# Mutating a nanobody against an Umbelopsis phosphopantetheinyl transferase domain

A surface that mixes arginines with leucines and aromatic rings poses a chemical problem: a binder must cover the nonpolar groups while leaving each nearby charge with water or a polar partner. The site studied here, a largely helical face of a 4'-phosphopantetheinyl transferase domain-containing protein from Umbelopsis, was such a surface. The binder was a 119-residue nanobody (VHH). All structures and binding changes were computed predictions, and none was checked by experiment.

Target sequence: MLLGIGVDIVHLPRIAKILTRRQNNCHLLCRRILSSKEQADFQARFPNAVKSNHTEADPNVVRFLATCWSIKEAMYKAMYPERKLTWKEVTVDRIAGGKPRAILAGQDKSIHTHISVSHDGDYAVAYAVIEKL

Starting nanobody: QVQLQESGGGLVQAGGSLRLSCAASGSISSNAIMGWYRQAPGKLRELVAAILGTDYAVYADSVKGRFTISRDNAKNTVYLQMNSLKAEDTAVYYCNAFEVELGSESEYWGQGTQVTVSS

Here is the predicted structure of the unmutated complex.
Amino acid sequence: MLLGIGVDIVHLPRIAKILTRRQNNCHLLCRRILSSKEQADFQARFPNAVKSNHTEADPNVVRFLATCWSIKEAMYKAMYPERKLTWKEVTVDRIAGGKPRAILAGQDKSIHTHISVSHDGDYAVAYAVIEKL
Amino acid sequence: QVQLQESGGGLVQAGGSLRLSCAASGSISSNAIMGWYRQAPGKLRELVAAILGTDYAVYADSVKGRFTISRDNAKNTVYLQMNSLKAEDTAVYYCNAFEVELGSESEYWGQGTQVTVSS
């Protein structure tokens, strides 16, 4: 049974501004929006990004975080309003071959998620389909 | 709706100390990122310090070792302890709160409090 469909479009410069201009230490935003597993994966992939001595966002960090953000927003839209997902309830990771997947925290193993992401220019788009089997 | 009210600003001599307070009226998440920004005349507003929760803080390089941010969730208040003040710390200091939840984000600013460091 289809539970919902969600789509989210992110303008990458907006994410870069959040990382550099407001509460703009990458550490604080990552700690707020990423699950523990995602934080470990981020730290392993971008060990220098957690140092606070950089004034410009690394484009690869921006893309990584924007992708996670857009996937979680798409997931949220797919479940809203019946379930109001939180950042930490969703873990984004990749299966063999680099395909993204989203893991929803909880004990309901009948919930299946399907994710697709595309990038073009300064935009990323994420599409989420959530079903109950 | 959240309103932020700063207090504790004033005139102080170089080398002195001040403690700024920012009280939030209304409901604000314990997971909000709260912080202090400052703006000197003719300059852009800049981050001074920010805190997530009660114990994960970051600082601008220019204030590390001299300033300490802390947060009391029970009092809905964030503090900035400013030690070893310098003339270049003269600015209006603004409290900020950034709530980022899936599906929504909200940002709140206080009206600011003047800090003046005389030499």

Numbering ran sequentially along each chain and followed no antibody scheme. Residues belong to the binder unless marked as the target's. Each mutant was built from and compared with the parent, the best design up to that point.

In the starting model, CDR1 and CDR2 lay against target H27, L28, R31 and R32, while framework Y37 met target R22 and Q23. CDR3 placed V100 against target W69 and W87, L102 near target Y76 and W87, and E101, E105 and E107 opposite target R32, R14 and R22, respectively.

## CDR1 beside target L28

Predicted affinity decreased after I33S, with the parent as reference. I33 had rested against target L28, and the serine mutant could not be placed reliably on the target. A small hydroxyl-bearing side chain was probably a poor substitute for isoleucine against a leucine. The mutation was discarded.

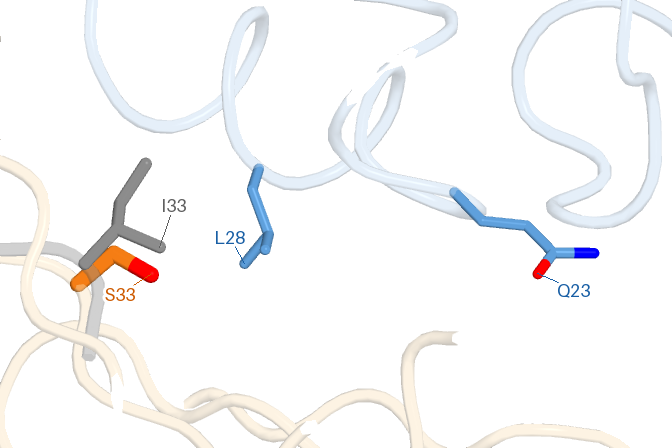
Binder I33S near target Q23 and L28, with the old side chain in gray, the new one in orange and target residues in blue. Here and below, any dashes link polar atoms that lie close in one sampled model; the discussion ignores those that don't recur across predictions.

I33L was classed as affinity-reducing in the prediction. Although leucine kept the size and nonpolar character of the residue facing target L28, it also gave no dependable bound arrangement. Taken with the serine result, this suggested that the position needed the β-branched shape of isoleucine as well as its hydrophobicity. I33 was retained.

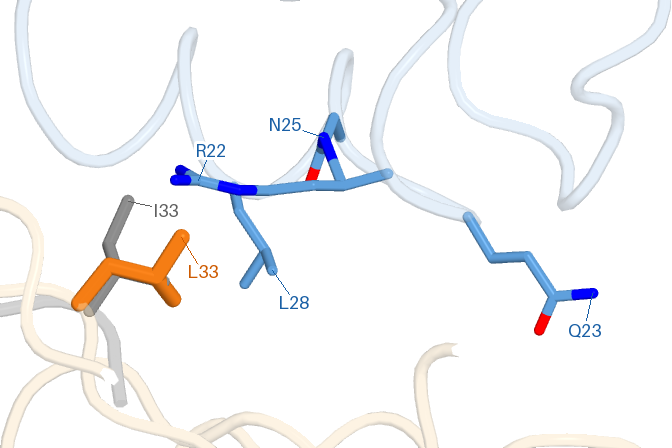
Binder I33L with target R22, Q23, N25 and L28.

## CDR3 and the aromatic patch

The binder was given S30D+V100L, and the predicted outcome was an improvement in binding. Neither serine nor aspartate at CDR1 position 30 made a persistent target contact. L100 preserved the valine's backbone hydrogen bonds to target R32 and W87 and its packing against target W69 and W87, and it also reached target I33. The longer side chain may have fitted this nonpolar patch better, or D30 may have complemented the site's positive charge from a distance. The effects were not separated, and the double mutant became the parent.

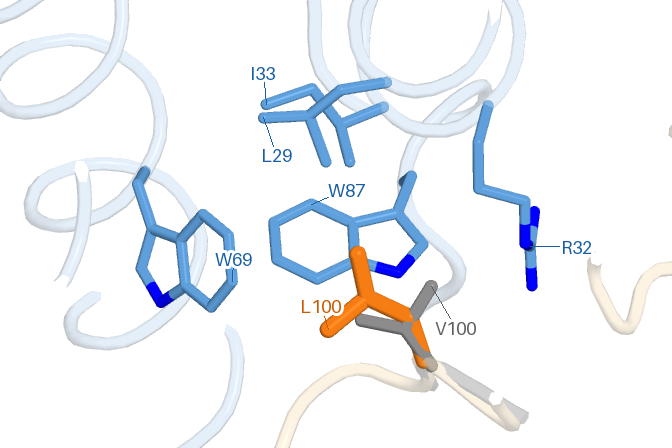
Binder V100L with target L29, R32, I33, W69 and W87.

F98L appeared beneficial to modelled binding. F98 had only grazed target I18 and R22, and L98 had similarly marginal contact with target R22. Nearby, however, N96 gained a hydrogen bond to that arginine. Removing the bulky ring may therefore have acted indirectly, letting neighbouring groups settle against the target. L98 was carried forward.

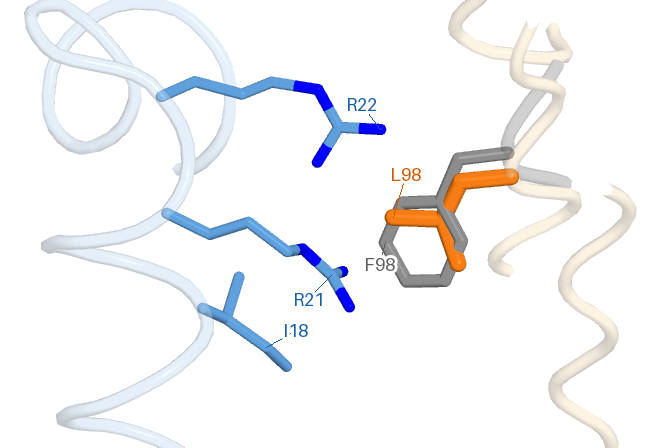
Binder F98L with target I18, R21 and R22.

For this binder, N96S+L102Y was predicted to hinder binding severely. In the parent, N96 hydrogen-bonded to target R22, and L102 sat among target K72, E73, Y76, L85, T86 and W87. No trustworthy complex emerged for the mutant. Serine may have been too short for the hydrogen bond, or tyrosine too large for the leucine's pocket. Both mutations were dropped.

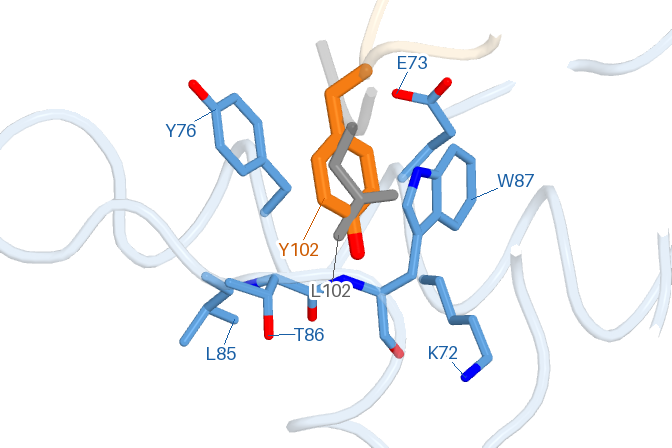
Binder L102Y with target K72, E73, Y76, L85, T86 and W87.

Relative to the parent, computed affinity fell sharply following L100F+E101Q. L100 had lain against target W69 and W87, and E101 had formed a salt bridge with target R32. The mutant's position on the target was uncertain. Glutamine removed the charge needed for that bridge, and phenylalanine may have crowded the tryptophans, but the share of each was unknown. The parent was kept.

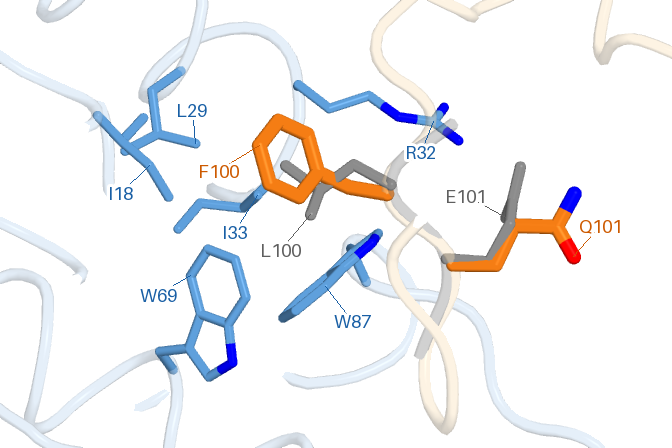
Binder L100F+E101Q with target I18, L29, R32, I33, W69 and W87.

## CDR1 and CDR2 along target H27 to R32

The prediction marked N31E as affinity-enhancing. Asparagine and glutamate both lay against target R32, and no new salt bridge appeared, so the contacts did not explain the gain. General attraction between the added carboxylate and the arginine-rich surface was one possibility. E31 entered the parent.

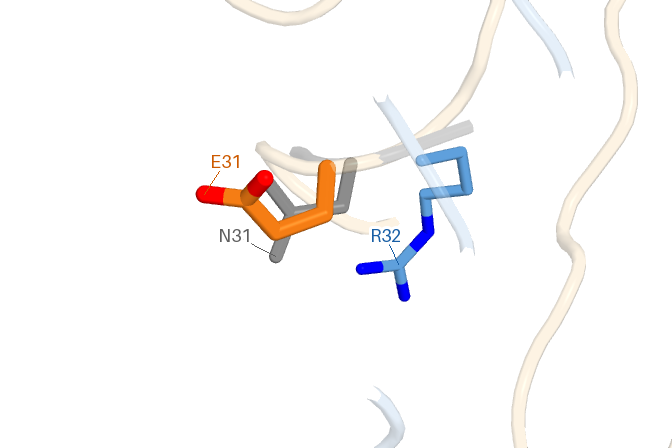
Binder N31E beside target R32.

Y56D was introduced into CDR2, and the computed result was better binding. The tyrosine had leaned on target H27, L28 and R31. Aspartate stayed in contact with target L28 while forming a hydrogen bond to target H27 and a salt bridge to target R31, and V58 gained contact with target H27. A compact acid evidently suited the histidine and arginine better than a broad ring did. D56 was adopted.

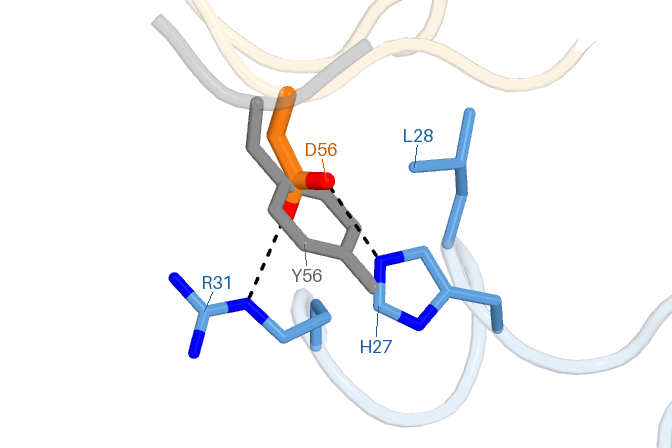
Binder Y56D with target H27, L28 and R31.

## The CDR3 pocket and its charged rim

E107Y appeared detrimental to predicted binding. In the parent, E107 now formed its salt bridge with target R21. Tyrosine lay against the same arginine but could not pair with its charge. That contact, even with L100 regaining packing against target W87, apparently did not make up for the lost ion pair. The mutation was not kept.

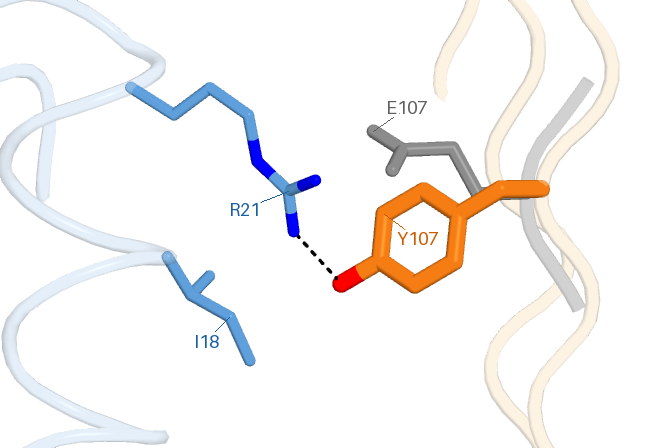
Binder E107Y with target I18 and R21.

In this nanobody, L52Y+L102N greatly hindered modelled binding. At CDR2 position 52, tyrosine touched target R31 and R32 just as leucine had. N102 kept contact with target Y76 and W87 but lost the leucine's packing against target K72, E73, L85 and T86. A polar amide that filled the pocket poorly was the more plausible cause, although a cost from Y52 could not be excluded. The parent remained unchanged.

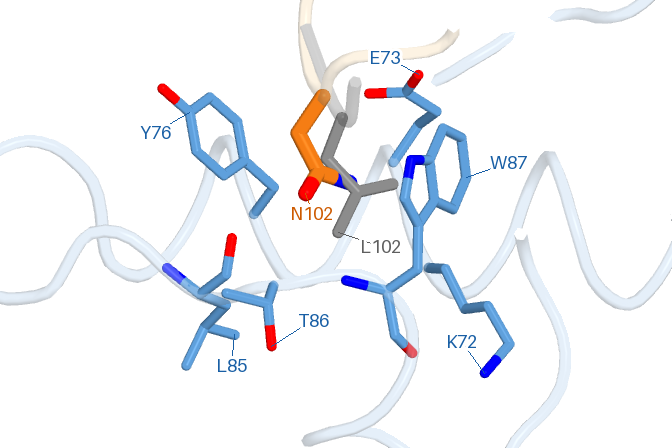
Binder L102N with target K72, E73, Y76, L85, T86 and W87.

Expected affinity dropped far below the parent's after L100P. L100 had used its backbone to hydrogen-bond with target R32 and W87 while packing against target R32 and W69. The proline mutant yielded no reliable binding mode. Proline lacks an amide hydrogen and restricts backbone geometry, so it probably disrupted this main-chain pairing. L100 stayed.

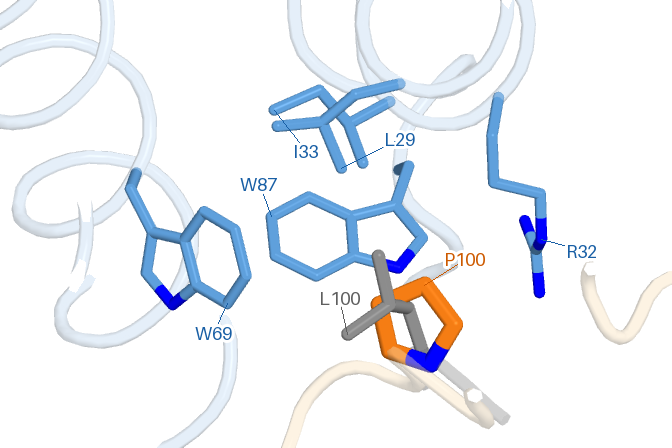
Binder L100P with target L29, R32, I33, W69 and W87.

E105M+E107D was computed to be affinity-enhancing. Position 105 exchanged a salt bridge with target R14 for methionine packing against target W69, while the shorter D107 preserved the bridge to target R21. Elsewhere, binder I33 gained contact with target R22, D56 packed against target H27, and the Y59 backbone hydrogen-bonded to target N53. A flexible thioether suits a tryptophan ring, but the distant changes suggested that the whole binder had also settled differently. Neither mutation could be credited alone, and both passed into the parent.

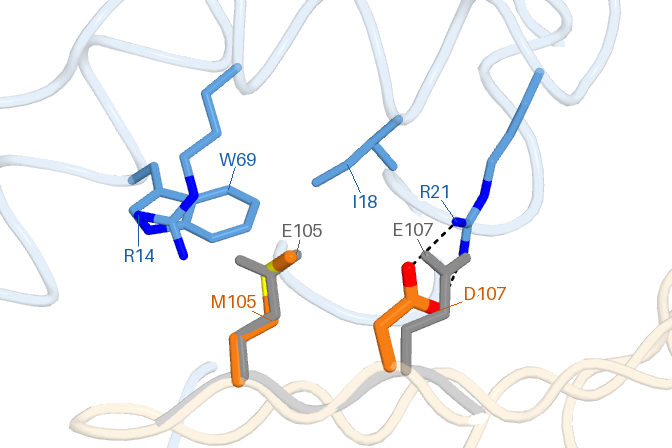
Binder E105M+E107D with target R14, I18, R21 and W69.

## The base of CDR3 at target R21 and R22

The mutation N96I was made, and the predicted outcome was a steep decline in binding. N96, by then hydrogen-bonded to target R21, gave way to a side chain with no lasting target contact. Binder I33 and L47 lost their packing against target R22, as did D56 against target H27. New packing of D56 against target R31 and a salt bridge from D107 to target R22 did not compensate. The asparagine amide probably helped to position the adjacent target arginines, which a hydrocarbon could not do. N96 was retained.

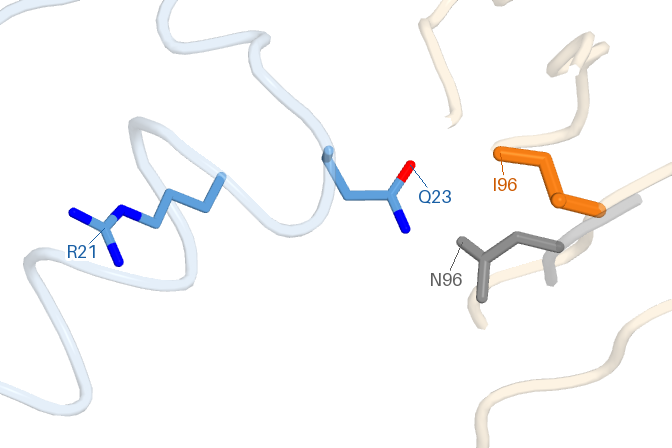
Binder N96I with target R21 and Q23.

L98I appeared strongly detrimental to computed binding. Leucine had only brushed target I18, R21 and R22, and isoleucine brushed target R21 alone, a direct change too small to explain the result. Y37 gained contact with target R22, but binder I33 lost it, D56 no longer packed against target H27, and the Y59 hydrogen bond to target N53 disappeared. As with F98L, shape at this position seemed to influence how the rest of the binder sat. The parent kept L98.

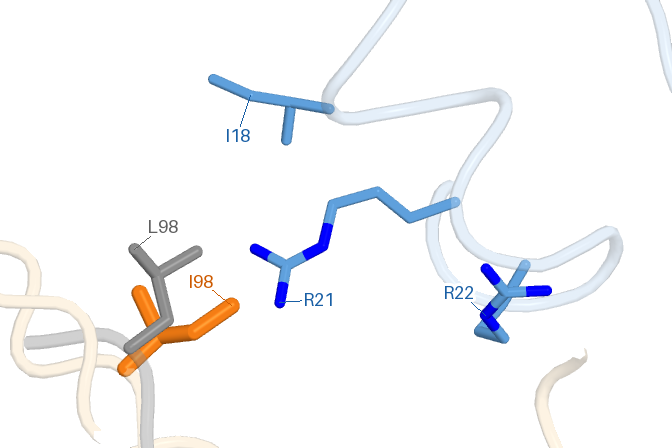
Binder L98I with target I18, R21 and R22.

## The central helices and the surrounding binder face

For this parent, E31D+L100V was predicted to hinder binding. D31 still touched target R32 but lacked the backbone hydrogen bond that E31 had by then acquired. V100 kept its backbone hydrogen bonds and packed against target L29, I33, W69 and W87, whereas L100 had packed against target R32 and W69. Contacts around target R21 and R22 also rearranged, with binder I33 and L47 losing target R22 as Y37 and N96 gained it. The outcome agreed with the earlier gain from S30D+V100L, but neither comparison isolated position 100, and local packing showed no clear advantage for leucine. Neither mutation was adopted.

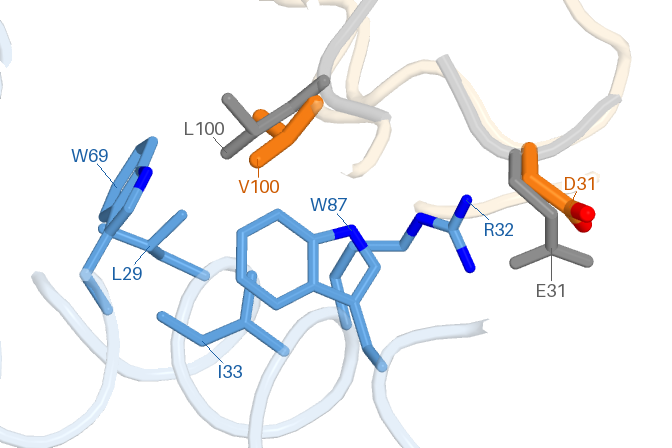
Binder E31D+L100V with target L29, R32, I33, W69 and W87.

Against the parent, modelled affinity decreased greatly following A50K+D56E. A50 had scarcely reached target R22 and L28, whereas lysine pressed against target L28. E56 kept the salt bridge to target R31 but lost the aspartate's hydrogen bond to target H27 and its packing against target H27 and L28. Binder I33 and L47 also parted from target R22, and Y37 from target R21. A long cation near the arginines and an overlong acid were both plausible causes. The mutant was set aside.

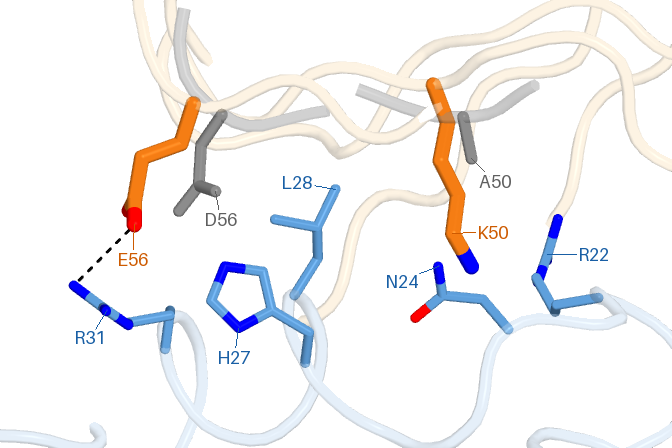
Binder A50K+D56E with target R22, N24, H27, L28 and R31.

The prediction classed I33K as strongly affinity-reducing. Lysine still lay against target L28 but no longer against target R22. L47 also lost target R22, and Y37 and N96 lost their contacts with target R21. The lysine's methylenes could apparently meet the leucine, while its charge probably repelled the arginines. Binder I33 was again retained.

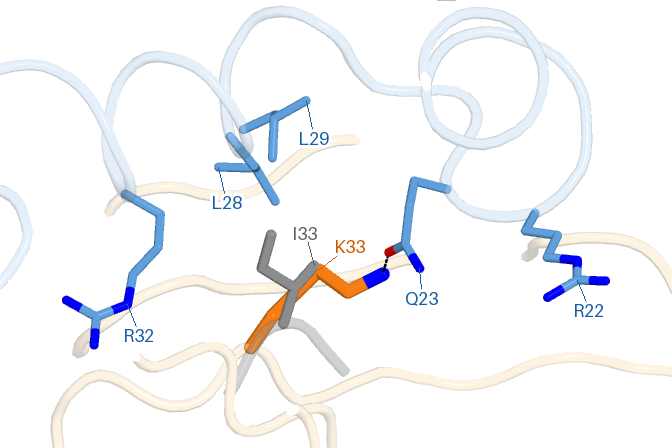
Binder I33K with target R22, Q23, L28, L29 and R32.

The binder received I51L+N96V, and the computed outcome was a large decline in binding. I51 had made only glancing contact with target L28, while N96 had hydrogen-bonded to target R21. The mutant could not be positioned with confidence. Loss of the amide fitted the result for N96I, although I51L may also have contributed. Both mutations were rejected.

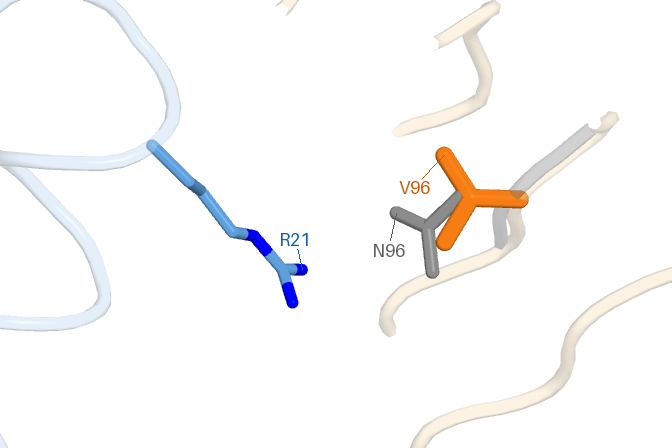
Binder N96V near target R21, with the mutant laid onto the parent's pose.

## The complex as a whole

The best design was the parent established by E105M+E107D. It carried S30D+N31E+Y56D+F98L+V100L+E105M+E107D, had a confidently modelled interface, and was predicted to bind far better than the starting nanobody.

Final sequence: QVQLQESGGGLVQAGGSLRLSCAASGSISDEAIMGWYRQAPGKLRELVAAILGTDDAVYADSVKGRFTISRDNAKNTVYLQMNSLKAEDTAVYYCNALELELGSMSDYWGQGTQVTVSS

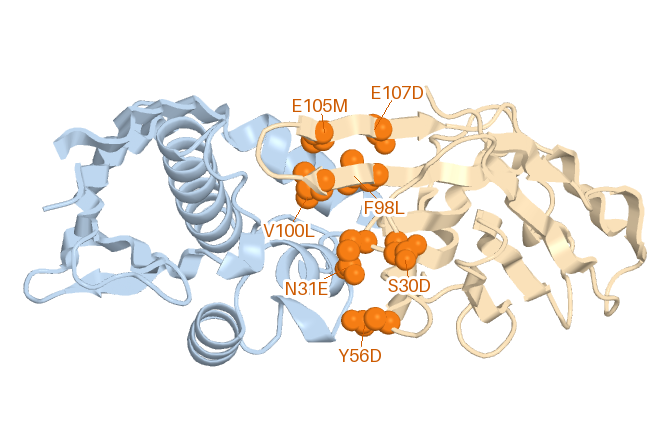
The whole final complex, with the target in pale blue, the binder in pale orange and side chains that differ from the start as orange spheres.

The predictions favored a CDR3 that presented flexible nonpolar side chains to the target's aromatic patch. L102 occupied the pocket by target Y76 and W87, L100 and M105 met target W69, and backbone hydrogen bonds joined L100 to target R32 and W87 and G103 to target E73. Around this core they favored acids, with E31 and E101 at target R32, D56 at target H27 and R31, and D107 at target R21. Isoleucine at 33, a hydrogen-bonding asparagine at 96 and leucine at 98 completed the face opposite target R21, R22 and L28.

Single mutants argued against proline at 100, isoleucine at 96 or 98, tyrosine in place of the acid at 107, and serine, leucine or lysine at 33. Double mutants argued, with less certain attribution, against aromatic rings at 100 or 102, an amide at 101 or 102, lysine at 50 and a longer acid at 56. Overall, the predictions favored closely fitted nonpolar residues bordered by negative charge, on a surface where even an exchange between leucine and isoleucine could be costly.